The target is a bacterial NAD(P)H-dependent oxidoreductase subunit E.

Target sequence: MVTFYTMFLEKPIGRYHLQVCSNLSCTLAGANDILNYLIDKLKIKPGETTADGRFTLTTVECLGACEHAPCMMVNYDYYGQLTPAKIDEILDGLE

Starting nanobody, numbered sequentially along the chain: QVQLQESGGGLVQPGGSLRLSCAASGTSSHINHMGWYRQAPGKERELVASINSEGITKYAESVEGRFTISRDNVKNTLYLQMNSLKPEDTAMYYCRDIAYDSWGQGTQVTVSS

Backbone model:
């Protein structure tokens, strides 16, 4: 009975799901700085969705491509070698 | 890693058209989020157009309505159709794989009467 029901009802998912890699290799490459930049830019914590419904931010422990860290997914699209400027370029290009 | 090679640049008169191509190759060669950038002498490189995996496009205001970005996923080729060219469009044009920050070497576009 039930845990899937709770998962479907607890949080709306934004139009764009941002998954920031937080494993050890990504952390050593600066993933915490990237995560903090996103929290400040979007004004949300991990697990939350922006008020306009555009972005949901989460962390994940493995994206499978740590050689390009720091990295994240935007929905199903992988982005590596993240910097604040690259994050702005990626997000400002979205609808 | 993807390798990118641009082609299709050249000299054209104002009002003319060019089509740029960017061939992608390499071991992870499907192209997801791609862009065309340009750099005129003495200026910083700027985005001209981009297209992501969902087909969402973005254009610089200066080229909207005149340029069209497109992609052929079978050929792994990115295109930029440039119509109604102006002298202000003169620049070196670069193809970029945005996901991995791979750049081509560029192709020169010169619009001159």
């Amino acid at each position: 009975m039930v845990t899937f029901y709770t998962m479907f009802l607890e949080k709306p998912i934004g139009r764009y799901h941002l998954q920031v890699c937080s494993n050890l290799s990504c952390t050593l490459a600066g993933a915490n700085d990237i995560l903090n930049y996103l929290i400040d830019k979007l004004k949300i914590k991990p697990g939350e969705t922006t008020a306009d419904g555009r972005f949901t931010l989460t962390t994940v422990e493995c994206l499978g491509a740590c050689e390009h860290a720091p990295c994240m997914m935007v929905n199903y699209d992988y982005y590596g070698q993240l910097t604040p400027a690259k994050i702005d370029e990626i997000l400002d290009g979205l609808e | 890693q993807v390798q990118l090679q641009e082609s299709g640049g050249g000299l054209v008169q104002p009002g003319g058209s060019l089509r740029l191509s960017c061939a992608a190759s390499g071991t992870s060669s499907h192209i997801n989020h791609m862009g065309w950038y340009r750099q005129a002498p003495g200026k910083e490189r700027e985005l001209v157009a981009s297209i992501n995996s969902e087909g969402i496009t973005k254009y610089a205001e200066s080229v909207e309505g005149r340029f069209t970005i497109s992609r052929d996923n079978v050929k792994n080729t990115l295109y930029l159709q440039m119509n109604s060219l102006k002298p202000e469009d003169t620049a070196m044009y670069y193809c970029r794989d945005i996901a991995y920050d791979s750049w081509g070497q560029g192709t020169q576009v010169t619009v001159s009467s």

All structures and binding outcomes here are computed predictions, not measurements.

The first variant is A99S+Y100R, in the binder's CDR3. A99 lies against target Y79 and makes backbone hydrogen bonds with target G80 and K86, while Y100 rests on target H68 and Y78. The binder bearing both changes is predicted to fall far below the starting design, which remains the baseline. It has no reliable placement on the target. Trading an aromatic ring for a flexible cation may remove useful packing, though the serine could also contribute.

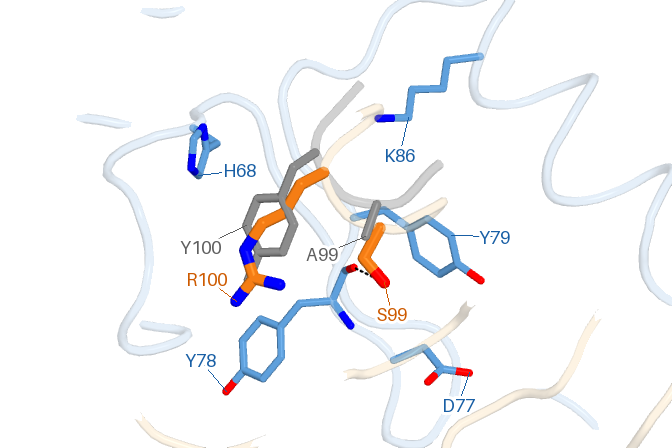
A99S+Y100R beside target H68, Y78, Y79 and K86, with old side chains gray, new ones orange and target residues blue. Throughout, dashed lines are the polar contacts of just the one model drawn; some don't hold up in repeat predictions, and the text doesn't count them.

K58R+A99Q changes that alanine along with CDR2 K58, which touches target G93 and hydrogen bonds to the backbone of target D92. In this variant, predicted recognition of the target improves, and it becomes the baseline. R58 lies against target D92 and G93. Q99 keeps the Y79 and G80 contacts, loses the K86 bond and gains one to the backbone of target Y78, which alanine's methyl group cannot form. Binder E54 also settles against target Y16. The new hydrogen bond is a plausible benefit, but neither change is tested alone.

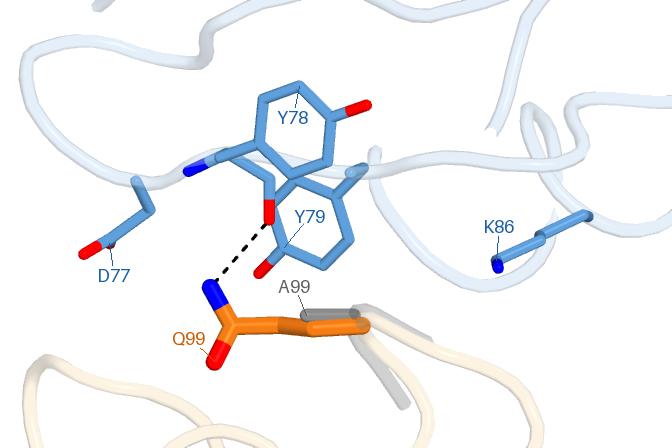
A99Q near target Y78, Y79 and K86.

S53E+Q99R replaces the CDR2 serine that hydrogen bonds to target D77 and the glutamine lying along target Y78 to G80. After these changes, the predicted affinity is much lower than the baseline's. No dependable complex emerges. Glutamate would bring a negative charge up to D77, and arginine may be too long for the glutamine's site.

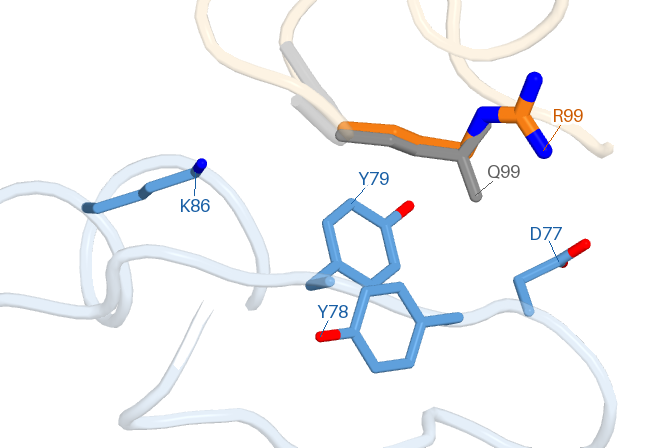
Q99R near target Y78, Y79 and K86.

E54Y+I56K alters CDR2, where E54 touches and hydrogen bonds to target Y16, and I56 rests on target E95. The binder bearing this pair is predicted to outperform the baseline and takes its place. Y54 spans target Y16 and L94 and hydrogen bonds to target N75. K56 lies along target G93 and E95, forming a salt bridge with the latter, and binder R58 gains a salt bridge to target D92. The likely gain is a broader packing surface together with positive charge facing the target's acidic C-terminal end.

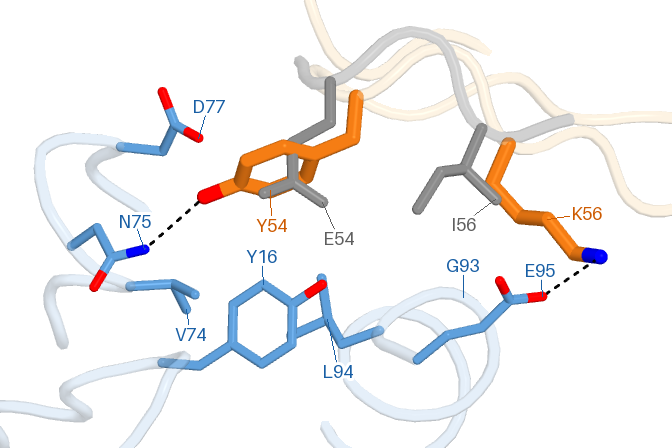
E54Y+I56K among target Y16, N75, G93, L94 and E95.

R58K+D101Y changes the arginine paired with target D92 and a CDR3 aspartate that sits against target Q81 and forms a salt bridge with target K86. In this variant, predicted recognition is far poorer than in the baseline. Its position on the target is uncertain. Lysine preserves the charge at 58 and was compatible with the starting complex, so suspicion falls more on the bulky, uncharged tyrosine.

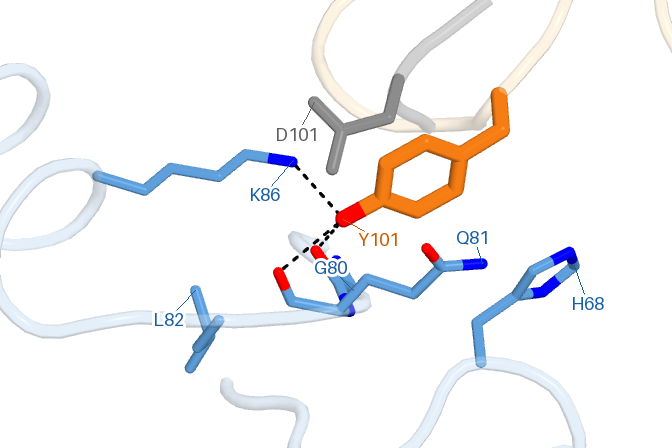
D101Y near target G80, Q81 and K86.

N52R+Y54D acts on CDR2, where N52 hydrogen bonds to the backbone of target G93 and Y54 contacts target Y16, N75 and L94. After these changes, the predicted affinity is lower. R52 reaches target L94 but lacks the G93 bond, D54 makes no lasting contact, and binder R58 shifts from target D92 to G93. A short acid probably cannot cover the surface the ring did.

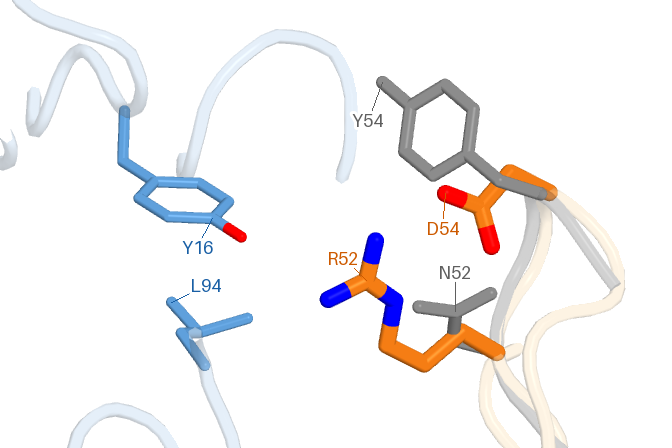
N52R+Y54D near target Y16 and L94, with the old binder laid onto the new pose.

H33K+D101E replaces the CDR1 histidine that both touches and hydrogen bonds to target Y79, and lengthens the acid paired with target K86. The binder bearing them is predicted to perform far worse than the baseline. The model finds no convincing arrangement. Glutamate retains the charge at 101, so losing the histidine's compact polar ring seems the likelier cause.

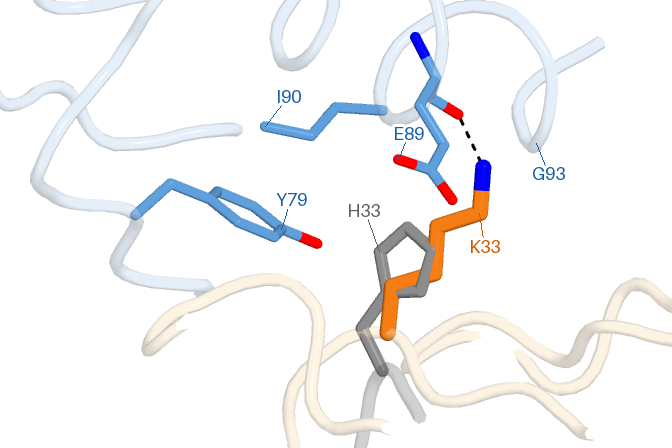
H33K near target Y79, E89 and I90.

Y54H+R96P changes the tyrosine on target Y16 and L94, plus CDR3 R96, which forms a salt bridge with target E89 while lying near the like charge of target K86. In this variant, predicted recognition is much poorer. The binding geometry is unresolved. Proline removes the salt bridge and may distort the base of CDR3, while histidine offers less surface than tyrosine.

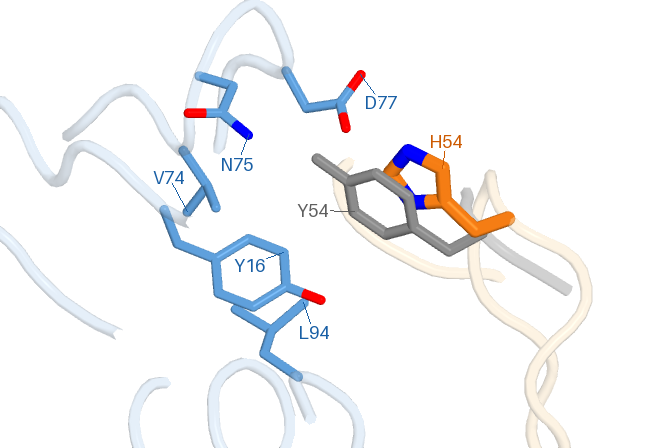
Y54H near target Y16, N75 and L94, with the variant laid onto the earlier design's pose.

I98L+D101T alters CDR3, where I98 makes a backbone hydrogen bond with target K86 and D101 pairs with that lysine's charge. After these changes, the predicted affinity is lower than the baseline's. L98 keeps the backbone bond and adds contact with target E89. T101 hydrogen bonds to target Q81 and K86, but the salt bridge is gone. Neutral hydrogen bonds may be an incomplete substitute for the charge pair, although the leucine's effect cannot be separated.

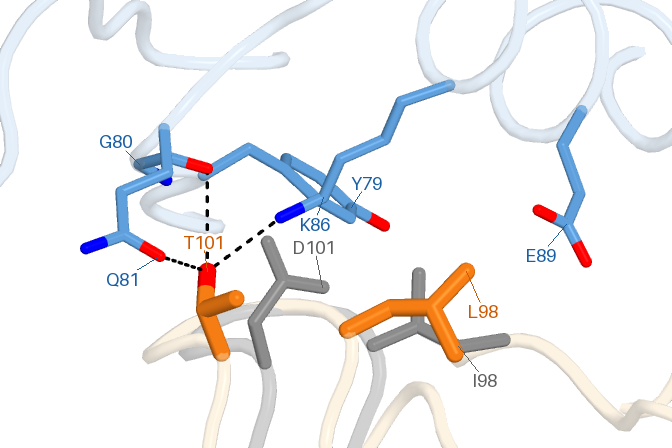
I98L+D101T near target Q81, K86 and E89.

Y54L+R58G replaces the tyrosine bridging target Y16, N75 and L94 and the arginine paired with target D92. The binder bearing these changes is predicted to fall well short of the baseline. L54 retains only the Y16 contact, and G58 has no steady partner. Binder N32 gains a hydrogen bond to target D77 and binder Y100 touches target H68, but these apparently cannot offset the losses in CDR2.

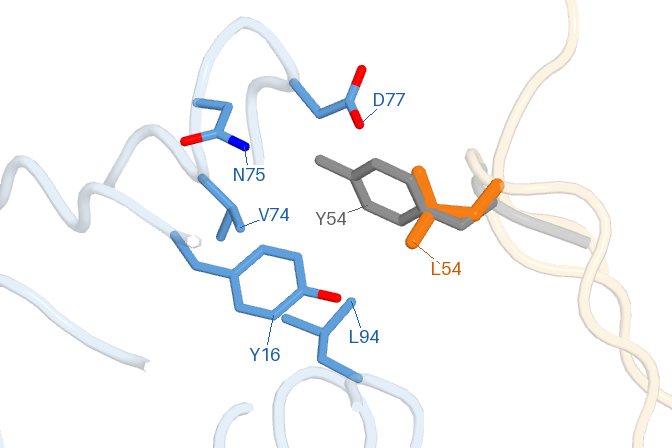
Y54L near target Y16, N75 and L94.

N52R+D101N changes the asparagine bonded to the target G93 backbone and the aspartate paired with target K86. In this variant, predicted recognition is far poorer. No trustworthy complex is obtained. R52 still allowed a defined complex alongside D54, which suggests that neutralizing position 101 adds to the damage, even with a side chain of nearly the same shape.

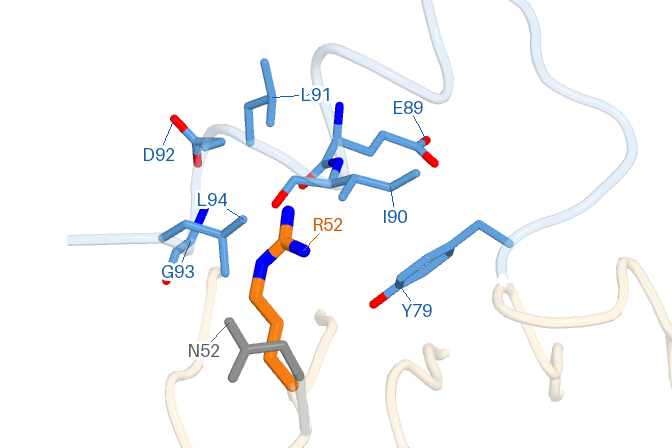
N52R near target I90, G93 and L94, with the variant laid onto the earlier design's pose.

H33M+S53W replaces the binder's hydrogen-bond partners for target Y79 and D77, respectively. After these changes, the predicted affinity is much lower. The binder takes up no well-defined position. Methionine is a poor hydrogen-bonding substitute for histidine, and tryptophan may crowd a site that serine fits.

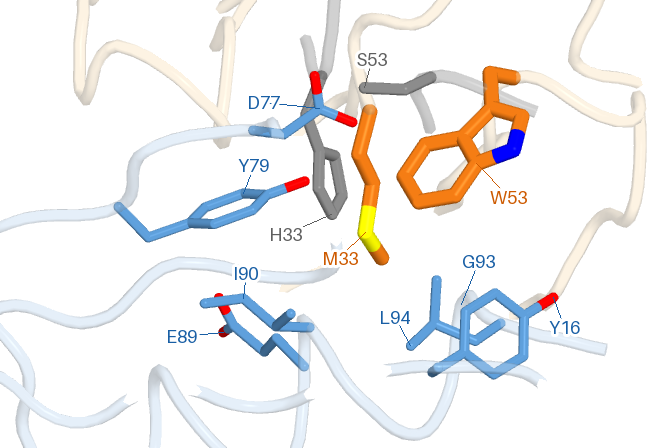
H33M+S53W near target Y16, D77, Y79 and I90.

R96F+Y100E changes the arginine paired with target E89 and the tyrosine resting on target Y78. The binder bearing both is predicted to underperform the baseline. Neither new side chain holds a contact. Binder H33 picks up target E89 and I90, but the binder's R58 salt bridge to target D92 and its Q99 backbone bond to target G80 disappear. Any relief of repulsion from target K86 seems outweighed by the lost pairing and packing.

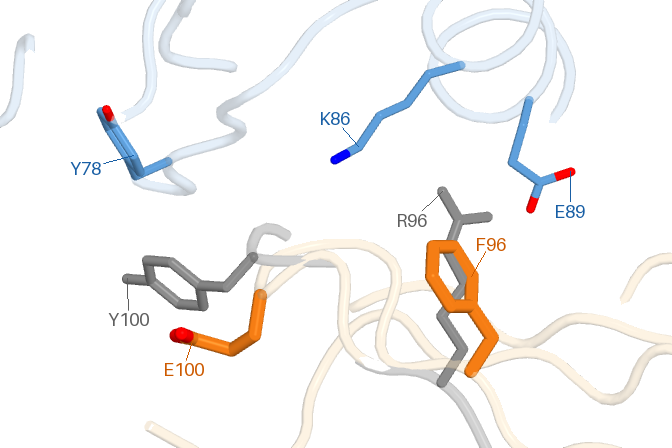
R96F+Y100E near target Y78, K86 and E89.

N52S+Y54F trims two CDR2 residues, the asparagine bonded to target G93 and the tyrosine that lies on target Y16 and L94 and bonds to target N75. In this variant, predicted recognition is far poorer than in the baseline. Its placement is unreliable. Phenylalanine lacks the hydroxyl for N75, and serine may be too short to reach G93. Either loss could matter, but there are no contacts to explain why such modest changes cost so much.

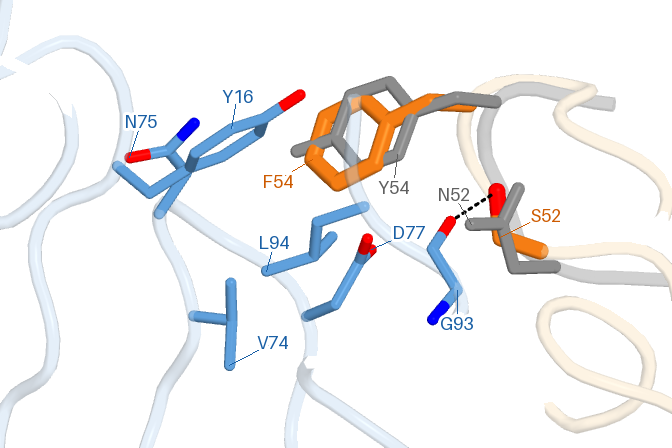
N52S+Y54F near target Y16, N75, G93 and L94.

S28D+D101E changes a CDR1 serine with no steady target contact and the aspartate beside target Q81 and K86. After these changes, the predicted affinity is higher, and this variant becomes the baseline. D28 also stays clear of the target, while E101 keeps the Q81 contact and K86 salt bridge. Binder Q99 gains packing against target Y78, and binder R58 moves off target D92. The longer acid may let CDR3 settle better, but the contacts do not clearly explain the gain. With E101 tolerated here, H33K looks more responsible for the earlier H33K+D101E result.

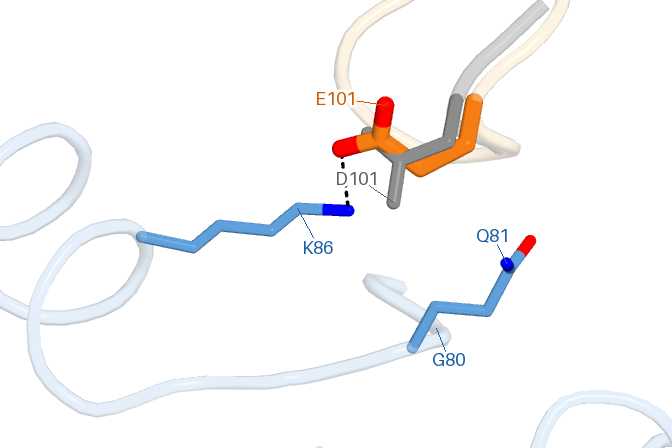
D101E near target G80, Q81 and K86.

N52Q+Y100R lengthens the amide bonded to target G93 and replaces the ring lying on target Y78. The binder bearing this pair is predicted to perform far below the baseline. It has no credible bound arrangement. Both variants containing R100 behave this way, which points toward a preference for tyrosine there, though glutamine may also misplace the amide at 52.

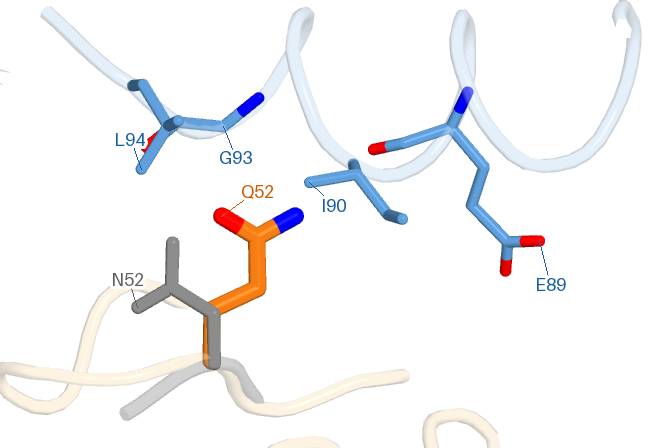
N52Q near target I90, G93 and L94, with the variant laid onto the earlier design's pose.

N52R+Y54Q again changes the binder's partner for target G93 and its ring against target Y16, N75 and L94. In this variant, predicted recognition is poorer than in the baseline. R52 touches target L94 and hydrogen bonds to the backbone of target I90 instead of G93, while Q54 finds no stable partner. As with D54, the arginine's new contacts apparently do not make up for what the original pair provided.

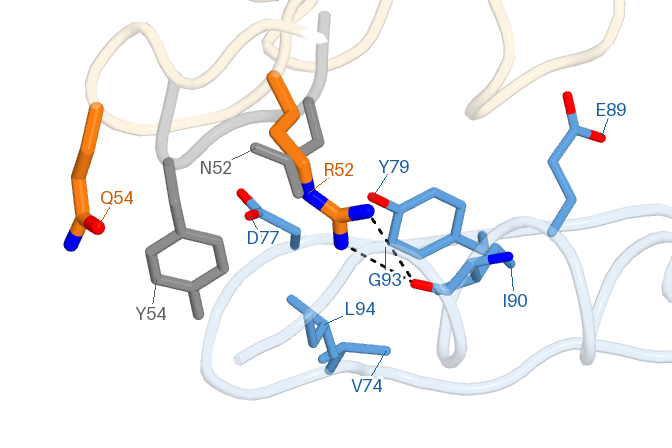
N52R+Y54Q near target D77, I90, G93 and L94.

The best design overall carries S28D+E54Y+I56K+K58R+A99Q+D101E. It is predicted to bind far better than the starting nanobody, with moderate confidence in the modelled interface.

Final sequence: QVQLQESGGGLVQPGGSLRLSCAASGTDSHINHMGWYRQAPGKERELVASINSYGKTRYAESVEGRFTISRDNVKNTLYLQMNSLKPEDTAMYYCRDIQYESWGQGTQVTVSS

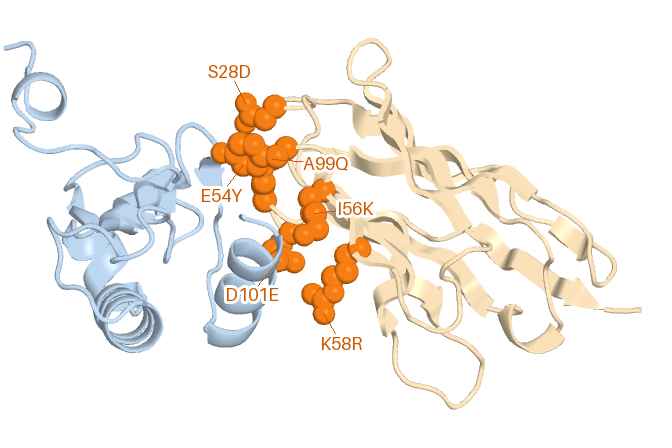
The final complex, with the target pale blue, the binder pale orange and side chains that differ from the start as orange spheres.

The predictions favor a binder that covers the target's exposed tyrosines and matches its charges locally. In CDR2, that means tyrosine at 54 for target Y16, N75 and L94, lysine at 56 for target E95, and small hydrogen-bonding residues, N52 and S53, for target G93 and D77. Binder R58 is retained, though its contact with target D92 does not persist in the final model.

Along target Y78 to G80, the favored binder residues are histidine at 33, glutamine at 99 and tyrosine at 100. Target E89 is met by binder R96 and framework Y37, while target K86 takes a backbone bond from binder I98 and an acid at 101, glutamate in the best design.

The predictions disfavor neutralizing 101, removing the arginine at 96, replacing the rings at 33, 54 or 100, putting arginine at 99, and enlarging 52 or 53. Because every change is made as part of a pair, these preferences for individual positions remain inferences.